Student: A proline sits within a helix of our target, a polyketide cyclase from Actinomycetota, surrounded by mostly nonpolar residues. How does our 63-residue minibinder meet it?

The target sequence is: MGTVRRFGFIECDADTVWAFVGAPERLHEWFPITSCRVEGNKRWIVLAAGITFEEDIVTLDHDLRRFQYKIVNNPLITFHLGTVDVIPDGPNRCLLMYSTDMEPEVLALPIGGAAGVGIAKVKEMFDRK

The starting binder is: GPLERAERALREVERRIRRYFRRAFADPDADPDEFIRHYDFFVAAWFAIPFRIRRLRRERAAQ

Structure prediction before any mutation:
Amino acid sequence: MGTVRRFGFIECDADTVWAFVGAPERLHEWFPITSCRVEGNKRWIVLAAGITFEEDIVTLDHDLRRFQYKIVNNPLITFHLGTVDVIPDGPNRCLLMYSTDMEPEVLALPIGGAAGVGIAKVKEMFDRK
Amino acid sequence: GPLERAERALREVERRIRRYFRRAFADPDADPDEFIRHYDFFVAAWFAIPFRIRRLRRERAAQ
């Protein structure tokens, strides 16, 4: 089991940040993927090389500000759980956390790296300045 | 043989993933564009090889 957790403080209130990162259909606006489409509790993403993942949305909790998803129907991925959390830190700042638990464990590294790039993008978009 | 070559190629890609991304996590000066190119390359390479290995293993088991 591979596990990677990336995080960053966003100089913006939690609700504003959550309205963005807690919208599963907007993933391509901050995570390094080509496209993203959501229907019901399913999401399809396309990576730059044309690799496609089908995902189940398994948690979307607006009170906790937690989004979790799983890659499904992929014979090479035997376990996956992605978790996005937005945690308030006062009225004008929040902590954005993005973790991946995965088998094969080596894939947690590039996915965790991509999560870090995504967090940096959210900071660029939402930090006050 | 072709199976053993594919298995060695997968181990090498995985070794390079571990080396590059562990270093990249620790580097505050990492270039985001360079990171994206490595991410795209290593993910694509990693997915291409295991499908070939699965096929070659099935073919050997059927002999």

Tutor: That proline is the target's P110. Binder residues I17 and F21 reach it from helix 1, and Y39 and V43 from helix 2. All the structures and binding effects we discuss are computed predictions, not laboratory measurements.

Student: In helix 2, the binder's A44 only grazes target A49 and I51. What's the verdict on A to L at position 44?

Tutor: Unfavorable: predicted binding is weaker, so the starting design remains the current lead. No reliable bound arrangement emerges, perhaps because leucine lacks room there.

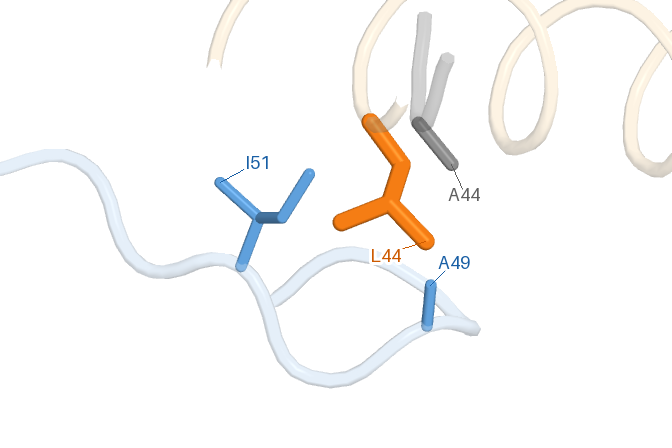
A to L at position 44, with the old side chain gray, the new one orange, and target A49 and I51 blue. Each close-up shows one of several predicted models, with close polar atoms joined by dashes; a bond that most other predictions lack is treated as absent in the text.

Student: Binder W46, also in helix 2, rests against target L76, P104, V106 and L107. Would W to R at position 46 bind better or less well?

Tutor: Less well, by prediction, and the binder cannot be placed with confidence. A charged group probably suits this nonpolar patch poorly.

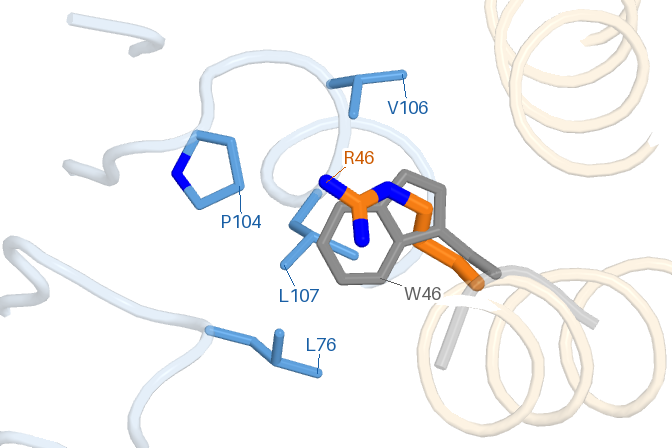
W to R at position 46, with target L76, P104, V106 and L107.

Student: Binder V43 touches just P110 on the target. Does V to M at position 43 improve the fit?

Tutor: Yes, predicted binding improves greatly, and this becomes the current lead. Methionine keeps P110 and adds target F53 and I111. Its longer, flexible chain seems to fill a recess that valine cannot reach.

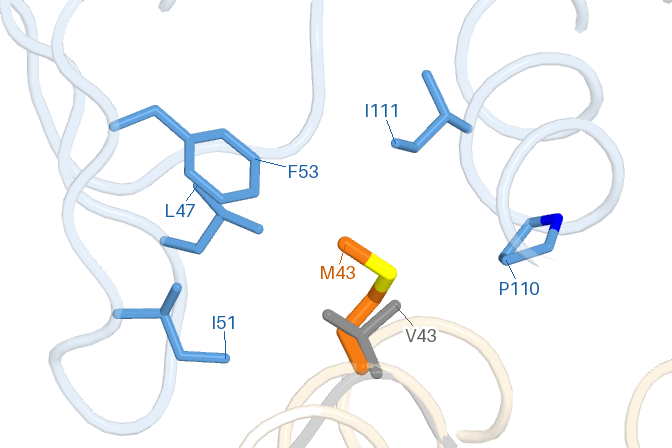
V to M at position 43, with target F53, P110 and I111.

Student: Early in helix 2, binder F35 covers target G113, A114 and V117. How is binding affected by F to P at position 35?

Tutor: Hardly at all in the model, so F35 stays. Proline loses A114, while binder F21, F25 and Y39 pick up target G113, R6 and I111, respectively. Helices often tolerate proline near their start, which may apply here.

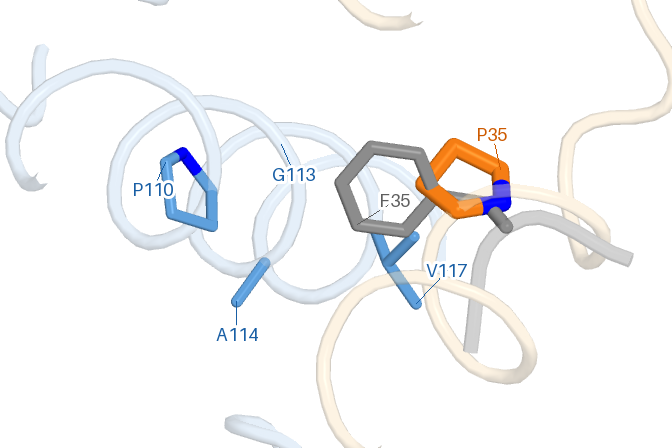
F to P at position 35, with target G113, A114 and V117.

Student: Say we change M to W at position 43, where methionine meets target F53, P110 and I111. Gain, loss or no real change?

Tutor: A large predicted loss. Tryptophan adds target L47 and L107, but binder I17, W46 and F47 lose target P110, V106 and I77, respectively. The rigid ring may wedge the surrounding interface apart.

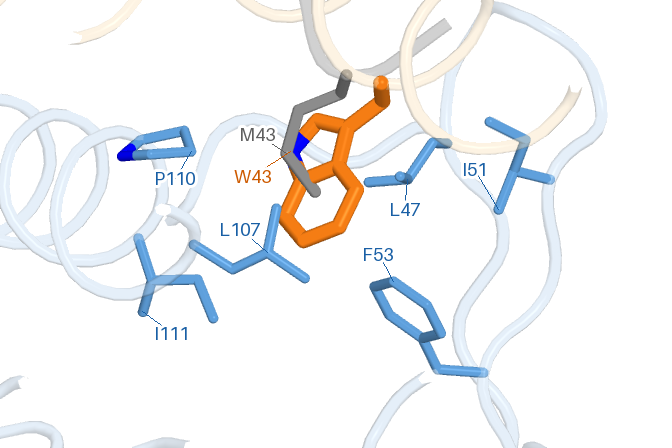
M to W at position 43, with target L47, F53, L107, P110 and I111.

Student: Farther along helix 2, binder P50 touches target L76. What's the verdict on P to R at position 50?

Tutor: Favorable: modelled binding is stronger, and R50 joins M43 in the current lead. Arginine still touches L76, and binder R54 gains contact with target P75. Removing a proline from within the helix may steady it, while arginine's flexible stem can lie against leucine with its charge in water.

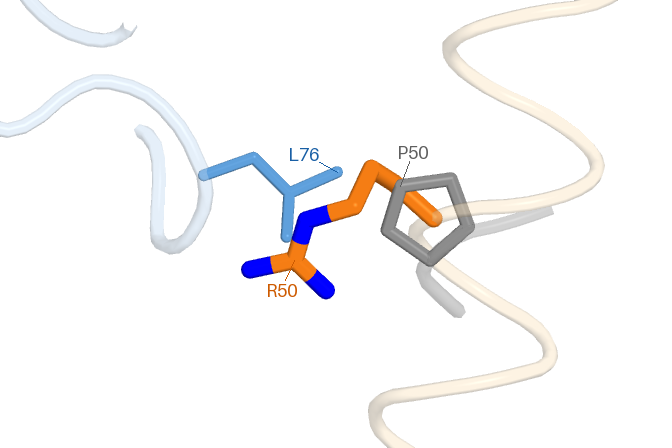
P to R at position 50, with target L76.

Student: In helix 1, binder F21 lies on target L109 and P110. Would F to N at position 21 bind better or less well than the current lead?

Tutor: Far less well, the model predicts. Asparagine keeps only L109, and binder F25 loses target V4, L109 and G112, although binder M43 gains target L47. A small polar residue apparently loosens this end of helix 1 from the target.

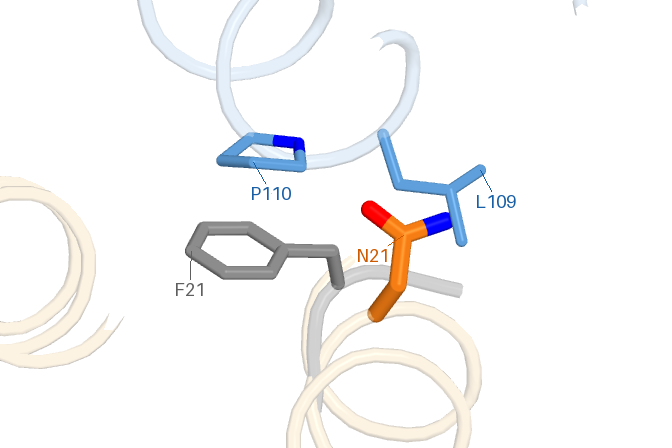
F to N at position 21, with target L109 and P110.

Student: Binder R50 leans on target L76. Does R to F at position 50 make the surfaces more complementary?

Tutor: No, predicted binding worsens. The ring still meets L76, and binder I36 gains target V117, but binder F25, F47 and F51 lose target G112, I77 and P75, respectively. A stiff ring may shift how the binder sits.

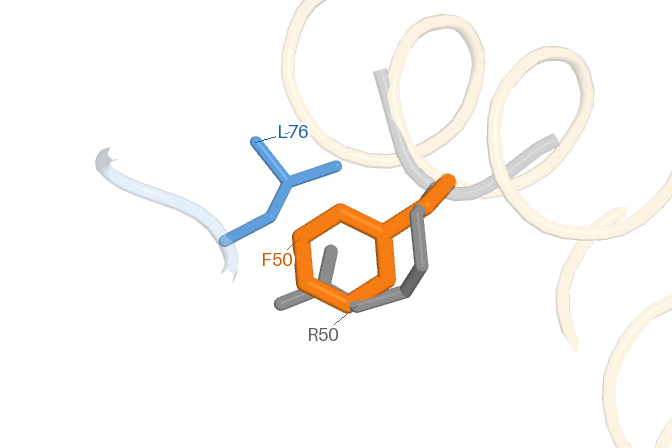
R to F at position 50, with target L76.

Student: Next door, binder F51 contacts target P75 and L76. How does F to Y at position 51 affect binding?

Tutor: It doesn't really, by prediction, so F51 stays. Tyrosine holds L76 and lets go of P75, suggesting that this particular contact is dispensable.

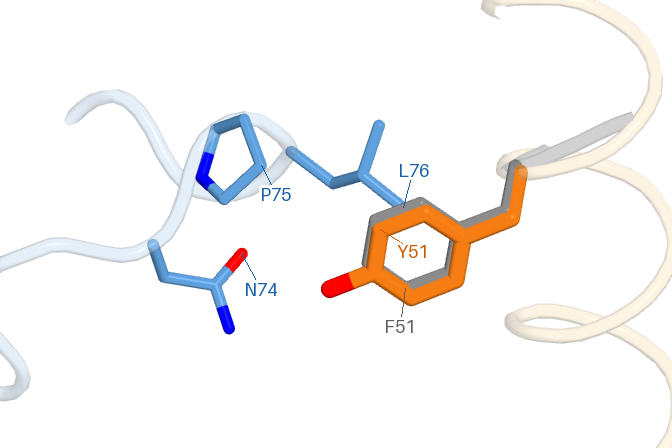
F to Y at position 51, with target N74, P75 and L76.

Student: Suppose the step is W to L at position 46, replacing the ring against target L76, P104, V106 and L107. Gain, loss or neither?

Tutor: A large computed loss, with no trustworthy placement of the binder. Since arginine and leucine both fall short, the patch probably needs tryptophan's broad surface as well as its nonpolar character.

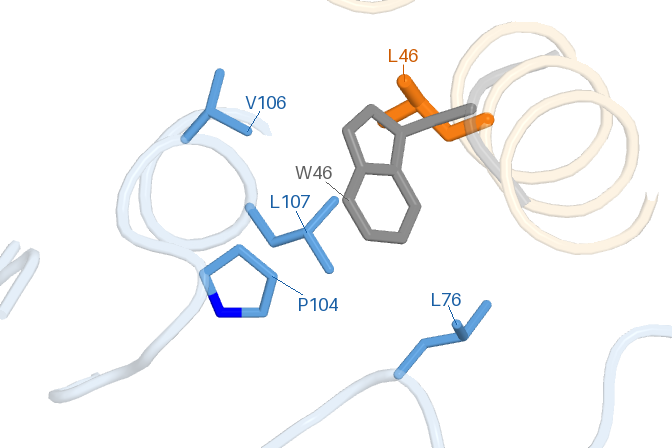
W to L at position 46, overlaid on the earlier design's pose, with target L76, P104, V106 and L107.

Student: Late in helix 2, binder R54 touches target P75. What's the verdict on R to M at position 54?

Tutor: Indifferent: predicted binding is similar, and R54 stays. Methionine also meets P75, while binder F51 loses it and binder M43 gains target L47. The charge seems unnecessary for this contact.

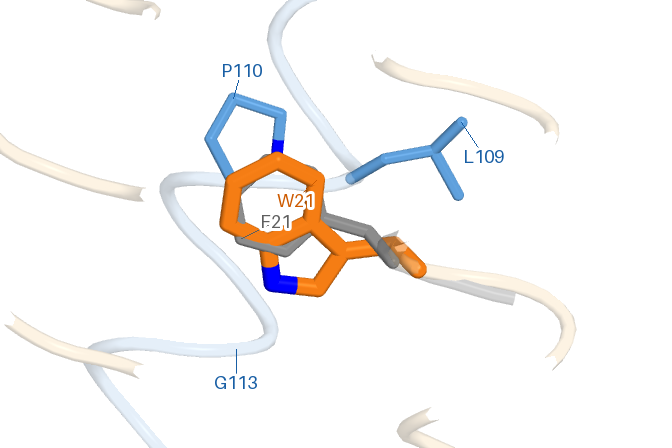
F to W at position 21, with target L109, P110 and G113.

Student: Before going on, how does F to W at position 21, where phenylalanine meets target L109 and P110, fit in?

Tutor: That step comes just before the change at position 54 and starts from the same current lead. It is predicted to bind about as well, so F21 stays. Tryptophan keeps both contacts, and binder M43 gains target L47, so there appears to be room for a larger ring.

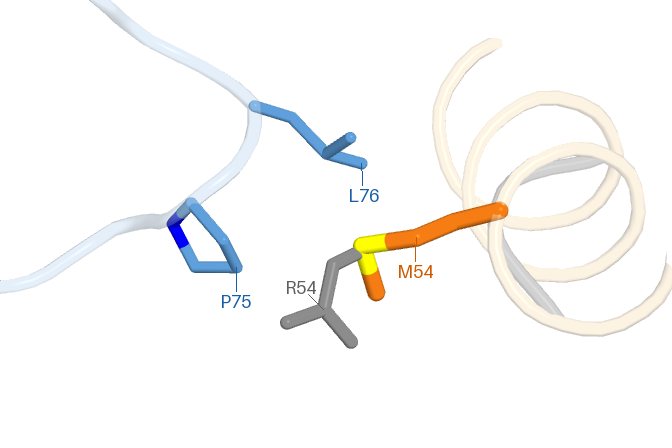
R to M at position 54, with target P75 and L76.

Student: Does F to I at position 21 improve on phenylalanine's fit against target L109 and P110?

Tutor: No, modelled binding is about unchanged, and F21 stays. Isoleucine holds both residues, while binder I36 gains target V117 and binder F35 loses target A114. An aromatic ring seems optional here.

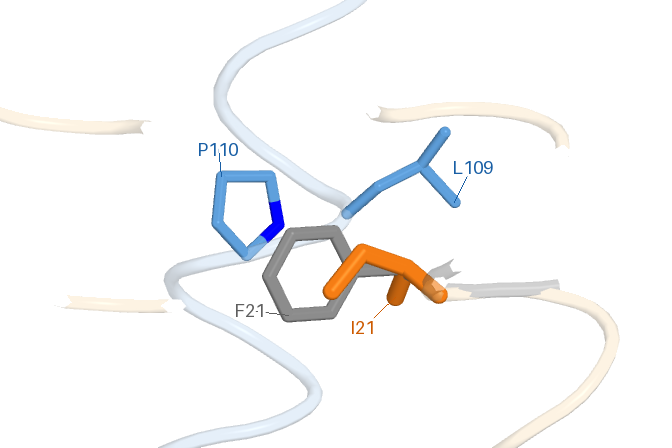
F to I at position 21, with target L109 and P110.

Student: And how is binding affected by F to L at position 21, against that same pair?

Tutor: Negatively, in the prediction. Leucine touches both and binder M43 gains target L47, but binder I17 loses target P110. Leucine and isoleucine are the same size and branch differently, so shape probably matters.

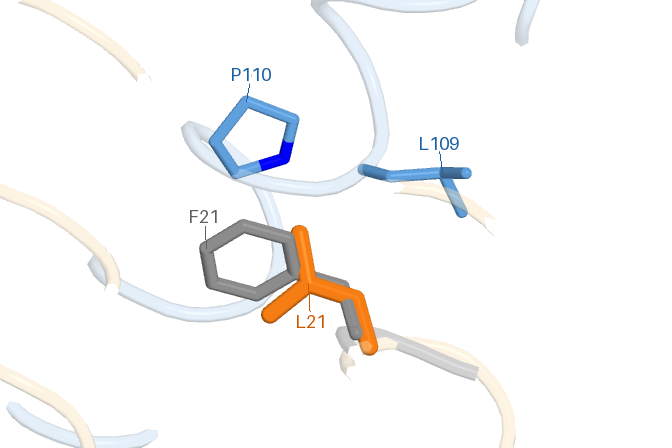
F to L at position 21, with target L109 and P110.

Student: Say we change R to Y at position 50, where arginine meets target L76. Gain, loss or no real change?

Tutor: A large predicted loss. Tyrosine keeps L76, while binder F51 loses target P75. Both rings tried here trail arginine, but the contacts don't explain why tyrosine costs so much.

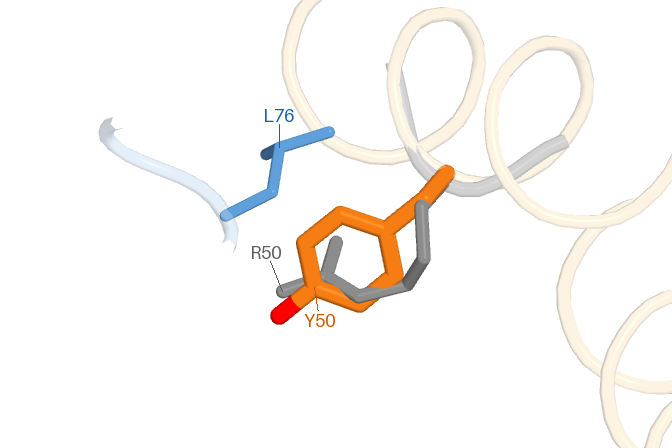
R to Y at position 50, with target L76.

Student: What's the verdict on F to W at position 35, where phenylalanine spans target G113, A114 and V117?

Tutor: No real change is predicted, so it isn't carried forward. Tryptophan keeps those contacts, while binder F25 loses target G112 and binder Y39 loses target A114. Extra bulk seems to offer nothing.

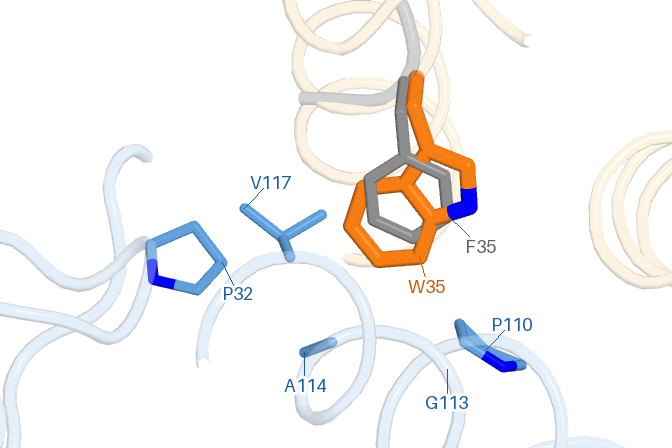
F to W at position 35, with target G113, A114 and V117.

Student: In helix 1, binder F25 sits against target V4, L109, G112 and G113. Would F to Y at position 25 bind better or less well?

Tutor: About as well, by prediction, so F25 stays. Tyrosine keeps those neighbors and hydrogen bonds to the target backbone at L109 and G113, while binder M43 gains target L47. The new bonds may only repay the cost of taking the hydroxyl out of water.

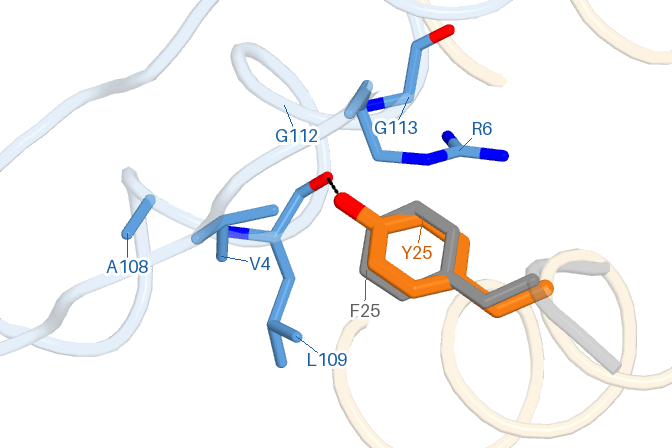
F to Y at position 25, with target V4, L109, G112 and G113.

Student: Does F to V at position 35 improve on the ring's fit over target G113, A114 and V117?

Tutor: Yes, predicted binding improves, making this the current lead. Valine gives up A114, but binder F21 gains target G113, and the binder's P32 and I36 reach target V117. A compact residue may let its neighbors settle closer. Size cannot be the whole reason, since proline brings no benefit, perhaps because it constrains the backbone.

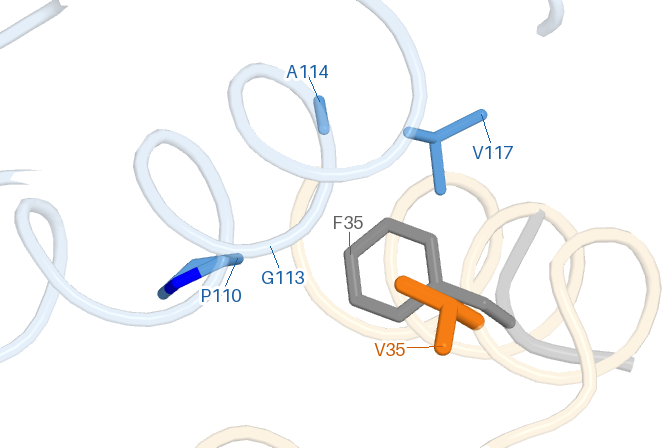
F to V at position 35, with target G113, A114 and V117.

Student: Which design comes out best overall?

Tutor: The one combining V to M at position 43, P to R at position 50 and F to V at position 35. It is predicted to bind far better than the start, and its interface is modelled with confidence.

Its sequence is: GPLERAERALREVERRIRRYFRRAFADPDADPDEVIRHYDFFMAAWFAIRFRIRRLRRERAAQ

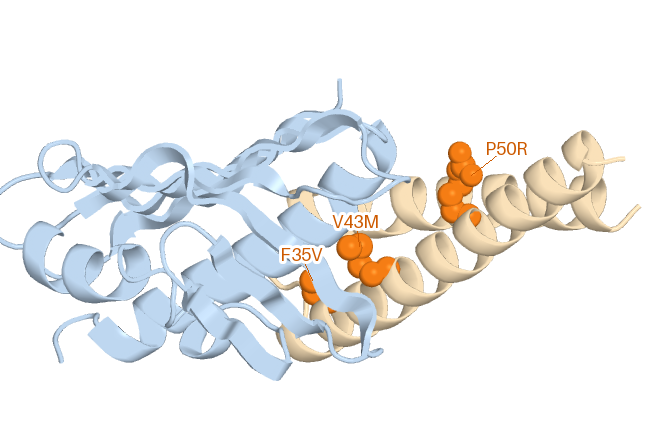
The final complex, with the target pale blue, the binder pale orange, and side chains that differ from the start as orange spheres.

Student: So what does this target want from a binder?

Tutor: The predictions favor a mostly nonpolar face fitted around the target helix carrying P110 and the loop carrying L76. At the center, they favor flexible methionine at binder position 43, reaching target L47, F53, P110 and I111, and broad tryptophan at 46. Binder position 21 does best with a suitably shaped hydrophobic residue: phenylalanine, tryptophan or isoleucine. Binder I17, Y39 and F47 also make broad contact, though no step tests them.

Toward the edges of the binder's face, valine is favored at 35 and arginine at 50. Phenylalanine or tyrosine serves at 25 and 51, and arginine or methionine at 54.

The predictions argue against asparagine or leucine at 21, valine or tryptophan at 43, leucine at 44, arginine or leucine at 46, and proline, phenylalanine or tyrosine at 50. Overall, they favor side chains that fill the available space while leaving their neighbors seated on the target.